# Reading a nanobody interface with the toxin RelE

An arginine on a helix of the target, the bacterial addiction module toxin RelE, offered a good way into this site. It could supply both hydrogen bonds and a long hydrocarbon stem, and the starting nanobody met it with both a loop and its framework.

The target sequence: MYKLLISDRARKELKKISRLHQEAIITALVEIKSDPLSGKPLKRELTGRISYRVGVYRIIYKINKLDKTIQIMTAGHRSIVYN

The starting nanobody: QVQLQESGGGLVQAGGSLRLSCAASGRDAWLYDAGWYRQAPGKEREFVATISIRGSTNYADSVKGRFTISRDNAKNTVYLQMNSLKPEDTAVYYCAAAVVTLGGGTLEIDENFKYWGQGTQVTVSS

The two are predicted to dock like this:
């Protein structure tokens, strides 16, 4: 079973969002933990990262299969998460 | 610390309805799976209904068709709508939940129902 790690950036981003959207993002994080390959692999300079869509929000993460860890890099509005 | 608080209990005549609420409070904690249990005097606590974080429900045979569990994730709250109440439904009703917490840079999911409310009395008179 994969361990889900949340970056300091992603944690801060999650806390700035309304309670309703926090709940949707938390539900998505649970889904990612149970099925890490459910997101969309990113390309070019973001190769190795995966994007999971939650309405106008995106969760950007990486999978380390050796450690069995998932690193949540950002979790915010689609306009800002690829920066 | 996560806290669960039930409300909505009371006295109702047989055939009537009640709606129970269970509100969860606590910073950096979110309801995962949740449920309702009940305990009548002199009996063991028994399962009533559960609802998963995704909304999938399960019911005890004795309440199927009469009780409906639901959730409002924005309010971190779980409900039990009880219709067609019978004297046999008289009990203290407990809310129980598993919780997702954000601690130490990890997302922790405790799938066990470790959090319990203090209970709310439901009394159904004939």
């Amino acid at each position: 079973m994969y361990k889900l790690l949340i970056s300091d950036r992603a944690r801060k981003e999650l806390k700035k969002i309304s309670r309703l959207h926090q709940e949707a993002i938390i539900t998505a994080l649970v889904e990612i933990k149970s099925d890490p390959l459910s997101g969309k692999p990113l390309k070019r300079e973001l190769t190795g990262r995966i994007s999971y869509r939650v309405g106008v929000y995106r969760i950007i993460y990486k999978i380390n299969k050796l450690d069995k860890t998932i690193q949540i890099m950002t979790a915010g509005h689609r306009s800002i998460v690829y920066n | 610390q996560v806290q669960l608080q039930e409300s909505g209990g009371g006295l109702v005549q047989a055939g009537g309805s009640l709606r129970l609420s269970c509100a969860a409070s606590g910073r950096d904690a979110w309801l995962y799976d949740a449920g309702w249990y009940r305990q009548a005097p002199g009996k063991e606590r028994e399962f009533v209904a559960t609802i998963s974080i995704r909304g999938s429900t399960n019911y005890a045979d004795s309440v199927k068709g009469r009780f409906t569990i639901s959730r409002d994730n924005a309010k971190n709250t779980v409900y039990l709508q009880m219709n067609s109440l019978k004297p046999e439904d008289t009990a203290v009703y407990y809310c129980a939940a598993a919780v997702v917490t954000l601690g130490g840079g990890t997302l922790e999911i405790d799938e066990n129902f470790k959090y319990w409310g203090q209970g709310t009395q439901v009394t159904v008179s004939s």

All structures here were modelled, and every verdict on binding came from a computed interface score rather than a measurement. Numbering ran sequentially along each chain, without an antibody scheme.

That arginine was R19. Around it, the binder's CDR1, CDR2 and framework covered a helical face that included target K15, I26, V30 and E31. CDR3 ran alongside a target strand, forming backbone hydrogen bonds with its L4 and I6. Each variant was compared with the parent sequence, meaning the best design up to that point, and only an improvement replaced it.

## G105T

G105T, in CDR3, left predicted affinity about the same. Threonine kept the glycine's backbone hydrogen bond to target I6, and the neighbouring binder G104 gained one to target R11. A bond between backbones needs no particular side chain, which probably explained the tolerance. The mutation was not kept.

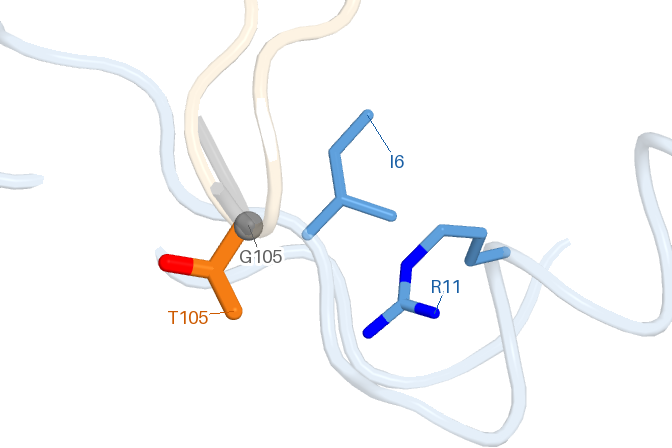
G105T beside target I6 and R11, with the old side chain gray, the new one orange and target residues blue. Here and below, any dashes link polar atoms that lie close in one sampled model; a bond that most other predictions lack is treated as absent in the text.

## L102D and T106M

The CDR3 pair L102D and T106M was predicted to bind worse. In the parent sequence, L102 rested against target I6 and T106 against target L5, but the variant could not be placed reliably. Putting a carboxylate at a hydrophobic contact was a plausible cost, although the two mutations were not separated.

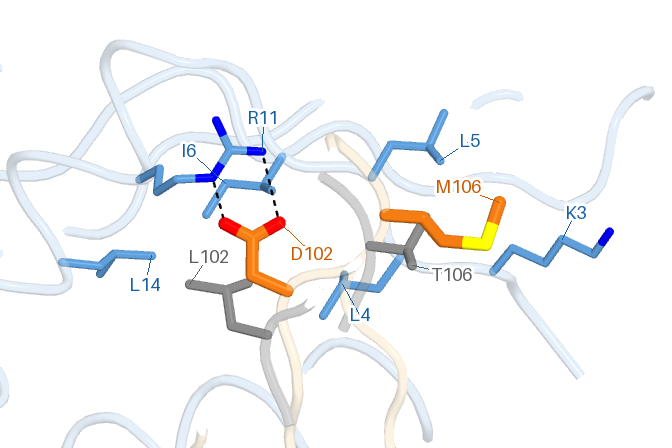
L102D and T106M near target K3 to I6, R11 and L14.

## G104P

With G104P in CDR3, predicted affinity rose. Glycine had made no lasting contact, and proline only grazed target R11. Elsewhere, binder W30 gained contact with target Q22 and binder L102 with target K15, while framework A74 left target L20. Proline restricts the backbone, so it may have settled the loop into a useful shape. G104P entered the parent sequence.

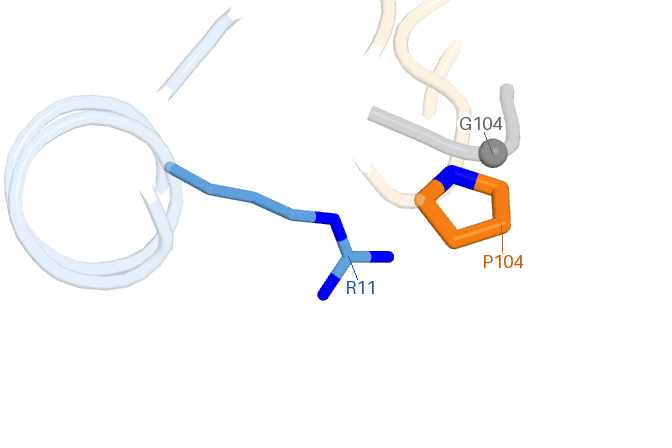
G104P next to target R11.

## Y32W and L102I

Combining Y32W in CDR1 with L102I in CDR3 was expected to hurt. Y32 had touched target V30, and L102 had lain against target I6, R11 and K15. No dependable arrangement emerged for the variant. Either the larger ring or the branch closer to the backbone could have spoiled the fit.

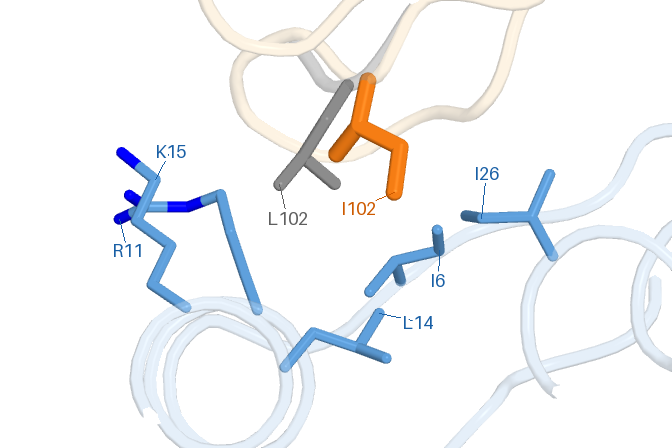
L102I among target I6, R11, L14, K15 and I26.

## G105S and I109L

G105S and I109L, both in CDR3, came out about level by the score and were not kept. Serine preserved the backbone bond to target I6. Leucine retained the contact with target V30 but not K33, and binder I53 slipped off target T27. Those losses were apparently minor, or else offset.

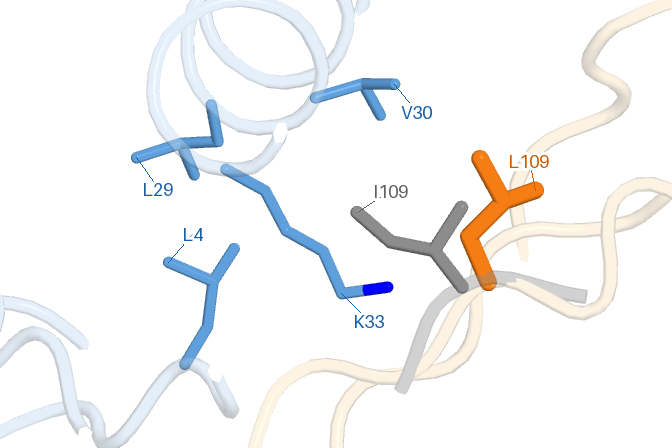
I109L with target L4, L29, V30 and K33.

## D28S and I53V

Predicted affinity fell with D28S in CDR1 and I53V in CDR2. D28 had formed salt bridges with target R11 and K15, whereas serine found no steady partner. The shorter valine only brushed target T27, where isoleucine had rested. Lost charge pairing was a tempting explanation, but either mutation could have contributed.

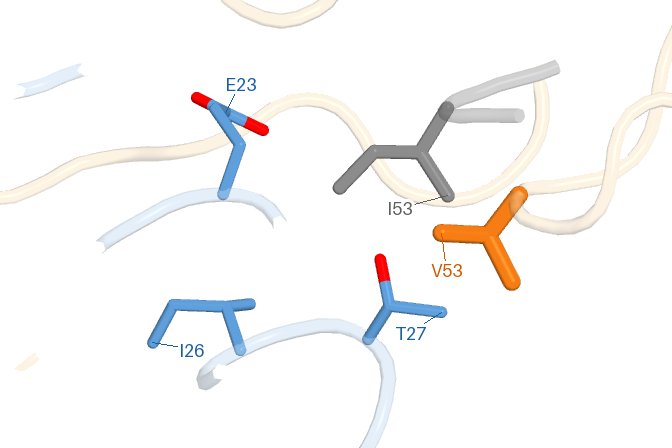
I53V near target E23, I26 and T27.

## I53N

I53N alone was predicted to bind about as well as the parent sequence. Asparagine, like valine, made only a marginal contact with target T27. This suggested that the CDR2 contact mattered little, and pointed indirectly to D28S in the previous pair. Isoleucine stayed.

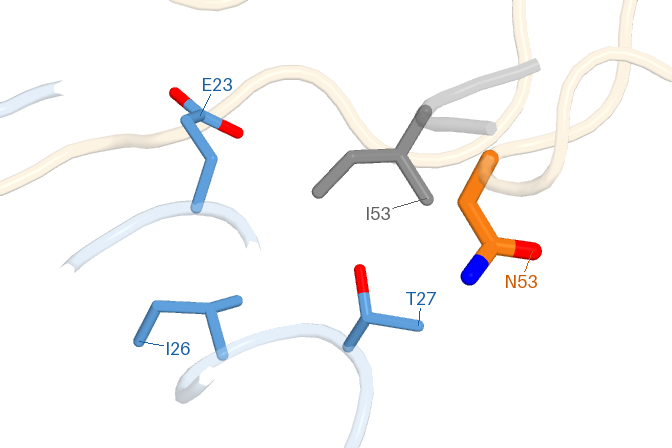
I53N facing target E23, I26 and T27.

## L107F

The CDR3 variant L107F was inferior by the score. Leucine had nestled among target L4, I6 and L29 while bonding to the backbone of L4. Phenylalanine still touched L4 and L29, but lost I6 and the hydrogen bond. Binder I53 and L102 also lost target T27 and K15, respectively. The ring was probably too bulky to let the backbones pair there.

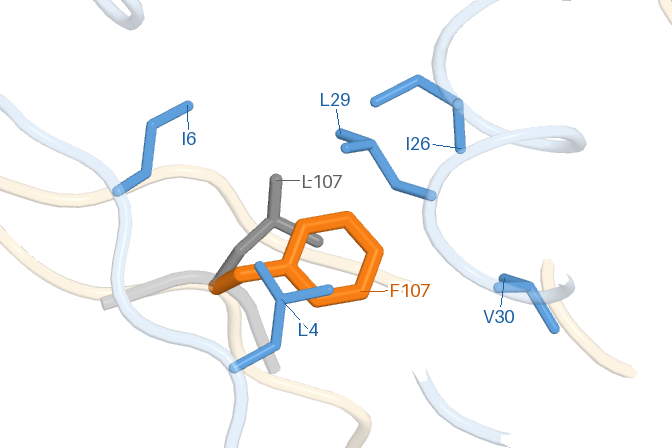
L107F amid target L4, I6, I26, L29 and V30.

## T106E

T106E, in CDR3, was expected neither to help nor to hurt. Threonine had skimmed target L4, L5 and I6, while the longer glutamate lay against target K3 and L5. No salt bridge appeared despite the nearby lysine, and the parent sequence stood.

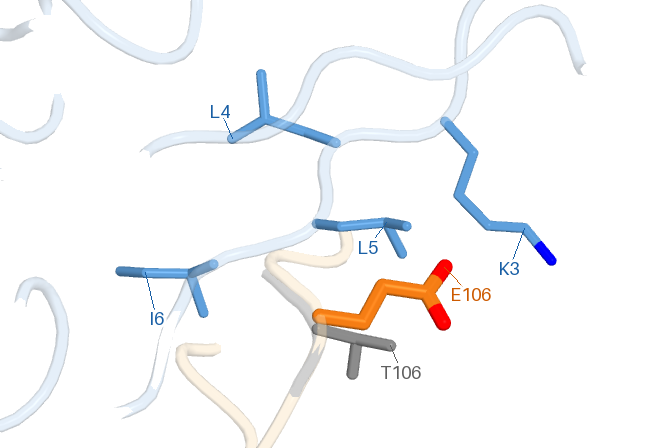
T106E along target K3, L4, L5 and I6.

## R54Y

R54Y, in CDR2, was predicted to bind worse. Arginine had formed a salt bridge with target E31, which tyrosine could touch but not complement in charge. Binder A74 regained target L20 and binder T106 bonded to the backbone of target L4, while binder I53 lost target T27. The gains apparently could not replace the charge pair.

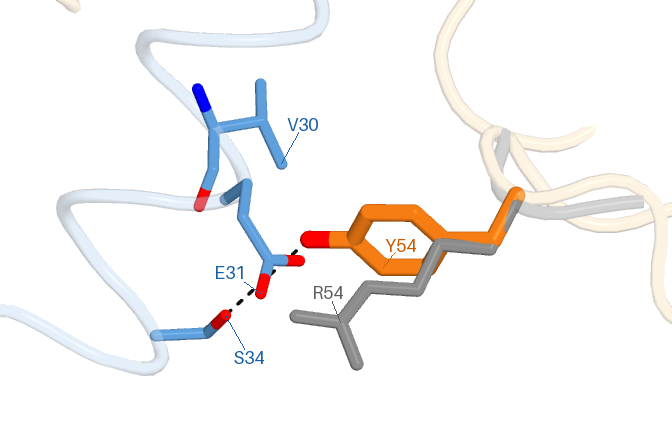
R54Y near target V30, E31 and S34, with the old binder laid onto the new pose.

## W30E and V100T

When W30E in CDR1 joined V100T in CDR3, predicted affinity fell sharply. W30 had spread across target R19, Q22 and I26 and hydrogen-bonded to Q22, while V100 also touched I26. The variant had no trustworthy placement. Both mutations made the cover over I26 more polar, a likely cause, though their shares remained unknown.

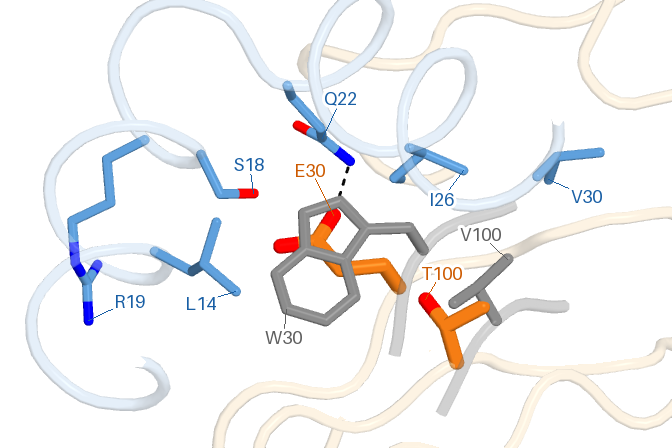
W30E and V100T with target L14, R19, Q22, I26 and V30.

## G105S and L107I

Together in CDR3, G105S and L107I were superior by the score. Both backbone bonds to the target strand survived, and isoleucine met target L4, I6 and L29 as leucine had. Farther away, binder D28, Y32 and N73 gained contacts with target K15, I26 and Q22, respectively. Binder A29 and W30 let go of target R19, and binder I53 of target T27.

Isoleucine favors extended backbones and may have suited the strand pairing, but neither mutation was tested alone. Both entered the parent sequence.

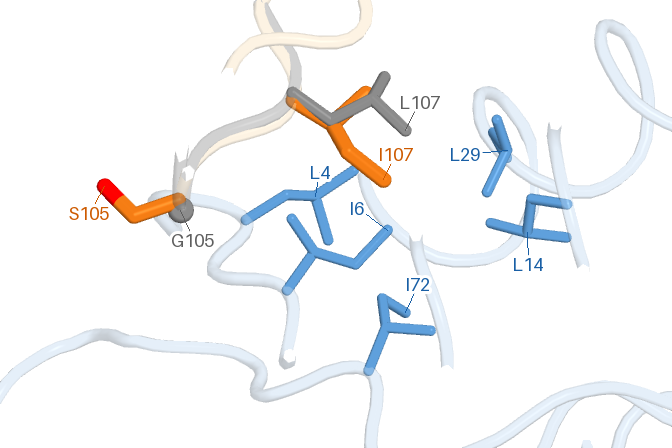
G105S and L107I beside target L4, I6, L14, L29 and I72.

## L31D and L102Y

The variant carrying L31D in CDR1 and L102Y in CDR3 was predicted to bind far worse. L31 had lightly touched target I26, while L102 had leaned on target R11 and K15, its backbone bonding to R11. The new complex was too uncertain to read. Charge near I26, crowding by tyrosine, or both could have been responsible.

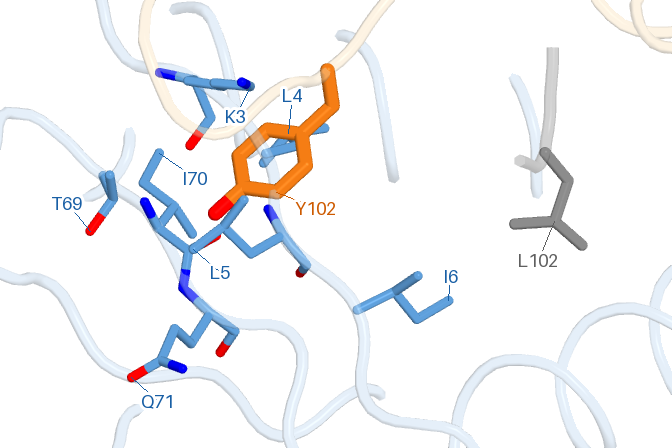
L102Y with target K3 to I6 and T69 to Q71, the variant laid onto the earlier design's pose.

## A29I

A29I, in CDR1, made predicted affinity fall steeply. Alanine had no persistent target contact in this parent sequence, and the variant could not be positioned with confidence. The contacts did not explain the loss, although a larger side chain might have disturbed the loop itself.

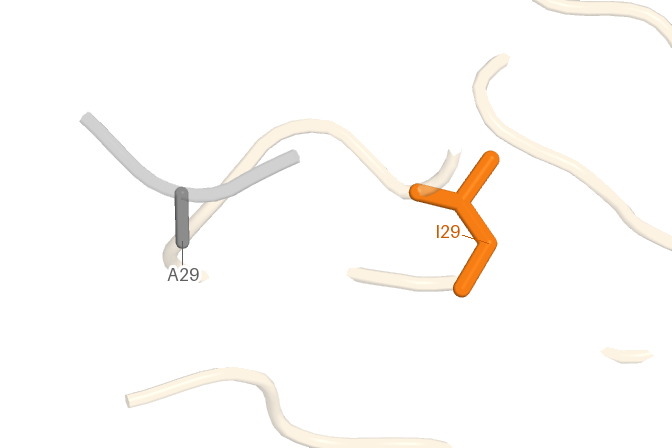
A29I, with the variant laid onto the earlier design's pose and no target residue close enough to draw.

## Y32K

Y32K, also in CDR1, made predicted affinity rise steeply. Tyrosine had touched target I26 and V30, and lysine kept only V30. However, binder A29 recovered its backbone bond to target R19, binder W30 returned to that arginine, and binder I53 shifted from target E23 to T27. The recently gained contacts of binder D28 and N73 disappeared.

A slender, flexible side chain may have let CDR1 settle better against the helix. Y32K was carried forward.

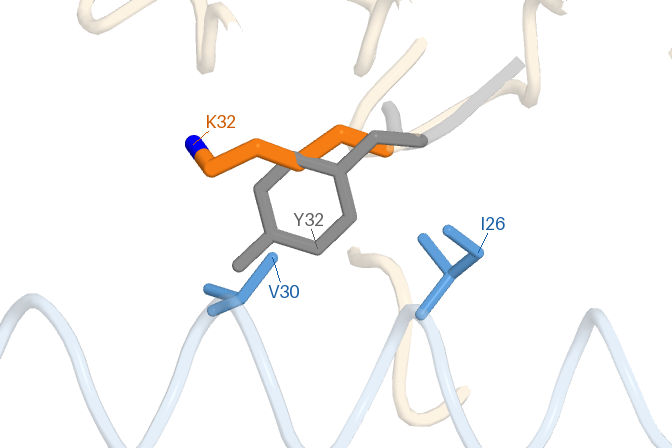
Y32K beside target I26 and V30.

## K32V

At the same position, K32V was far inferior by the score. Valine touched target V30 just as lysine had, so the contacts gave no reason for the difference. Since lysine outperformed both tyrosine and valine, its flexible reach or positive charge probably mattered, though it showed no salt bridge to the target.

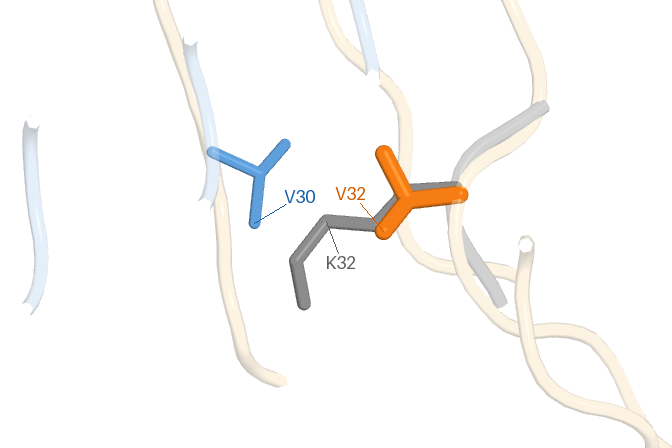
K32V next to target V30.

## A29I

On the parent sequence that now carried K32, A29I was predicted to bind better, and it was kept. Isoleucine preserved alanine's backbone bond to target R19 and added no target contact, leaving the gain unexplained. Only binder position 32 distinguished this variant from the earlier A29I. Perhaps CDR1 could accommodate the extra bulk once it was seated against R19.

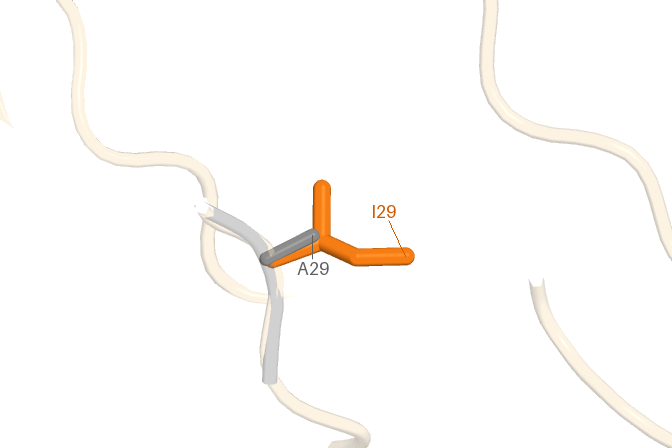
A29I, with no target residue near enough to be drawn.

## D28N

D28N, in CDR1, left predicted affinity essentially unchanged and was not adopted. The salt bridges to target R11 and K15 gave way to faint contacts. This weakened the charge explanation for the earlier pair containing D28S, since a neutral side chain of similar size sufficed, at least in this parent sequence.

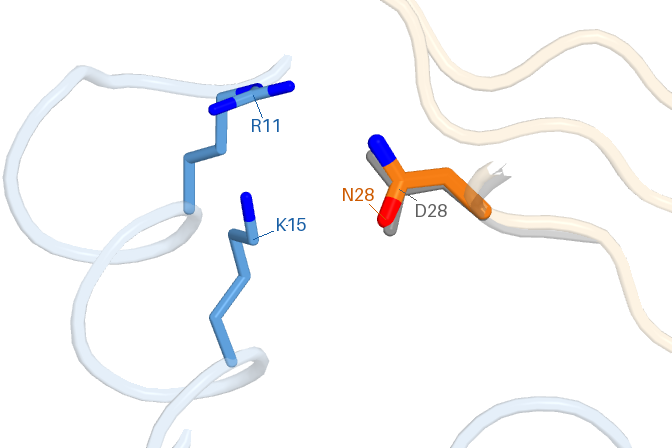
D28N facing target R11 and K15.

## S105V

S105V, in CDR3, roughly tied with the parent sequence by the score, so serine stayed. Valine held the same backbone bond to target I6 as glycine, threonine and serine had, again suggesting that the main chain did the work here.

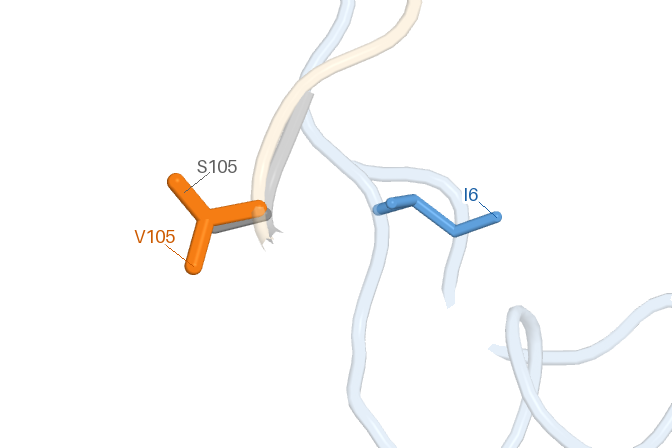
S105V alongside target I6.

## The resulting design and what RelE asked of it

The best design overall carried A29I, Y32K, G104P, G105S and L107I. It was predicted to bind far better than the start, and its interface was modelled with confidence.

Its sequence: QVQLQESGGGLVQAGGSLRLSCAASGRDIWLKDAGWYRQAPGKEREFVATISIRGSTNYADSVKGRFTISRDNAKNTVYLQMNSLKPEDTAVYYCAAAVVTLGPSTIEIDENFKYWGQGTQVTVSS

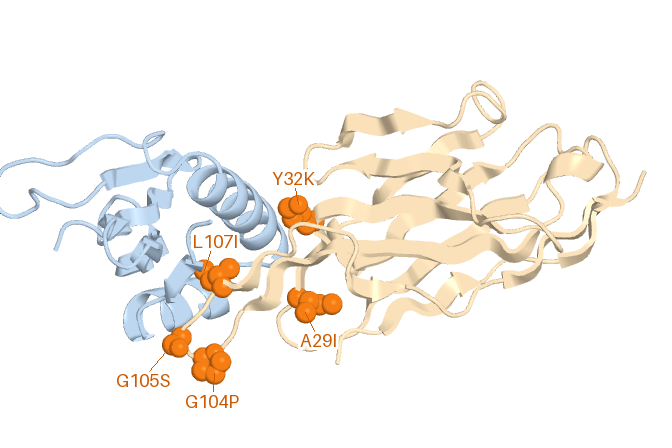
The whole final complex, with the target pale blue, the binder pale orange and side chains that differ from the start as orange spheres.

Along the target strand, the predictions favored a CDR3 whose backbone paired with target I6 and L4 through binder positions 105 and 107. They preferred proline to glycine at 104, and a branched aliphatic residue at 107 to fit among target L4, I6 and L29. Binder L102 lay between the strand and the helix, and every variant replacing it fared worse, though each carried a second mutation.

On the helical face, they favored keeping binder W30 and V100 as a hydrophobic cover for target I26, with the backbone of binder position 29 bonded to target R19. They also favored a positive binder R54 opposite target E31 and, strongly, lysine at binder position 32 beside target V30. Binder positions 53, 105 and 106 were forgiving, and 28 accepted asparagine.

In the binder, the predictions argued against phenylalanine at 107, tyrosine at 54, valine or tyrosine at 32, and making 30 and 100 polar together. Isoleucine at 29 was expected to help only with lysine already in place at 32.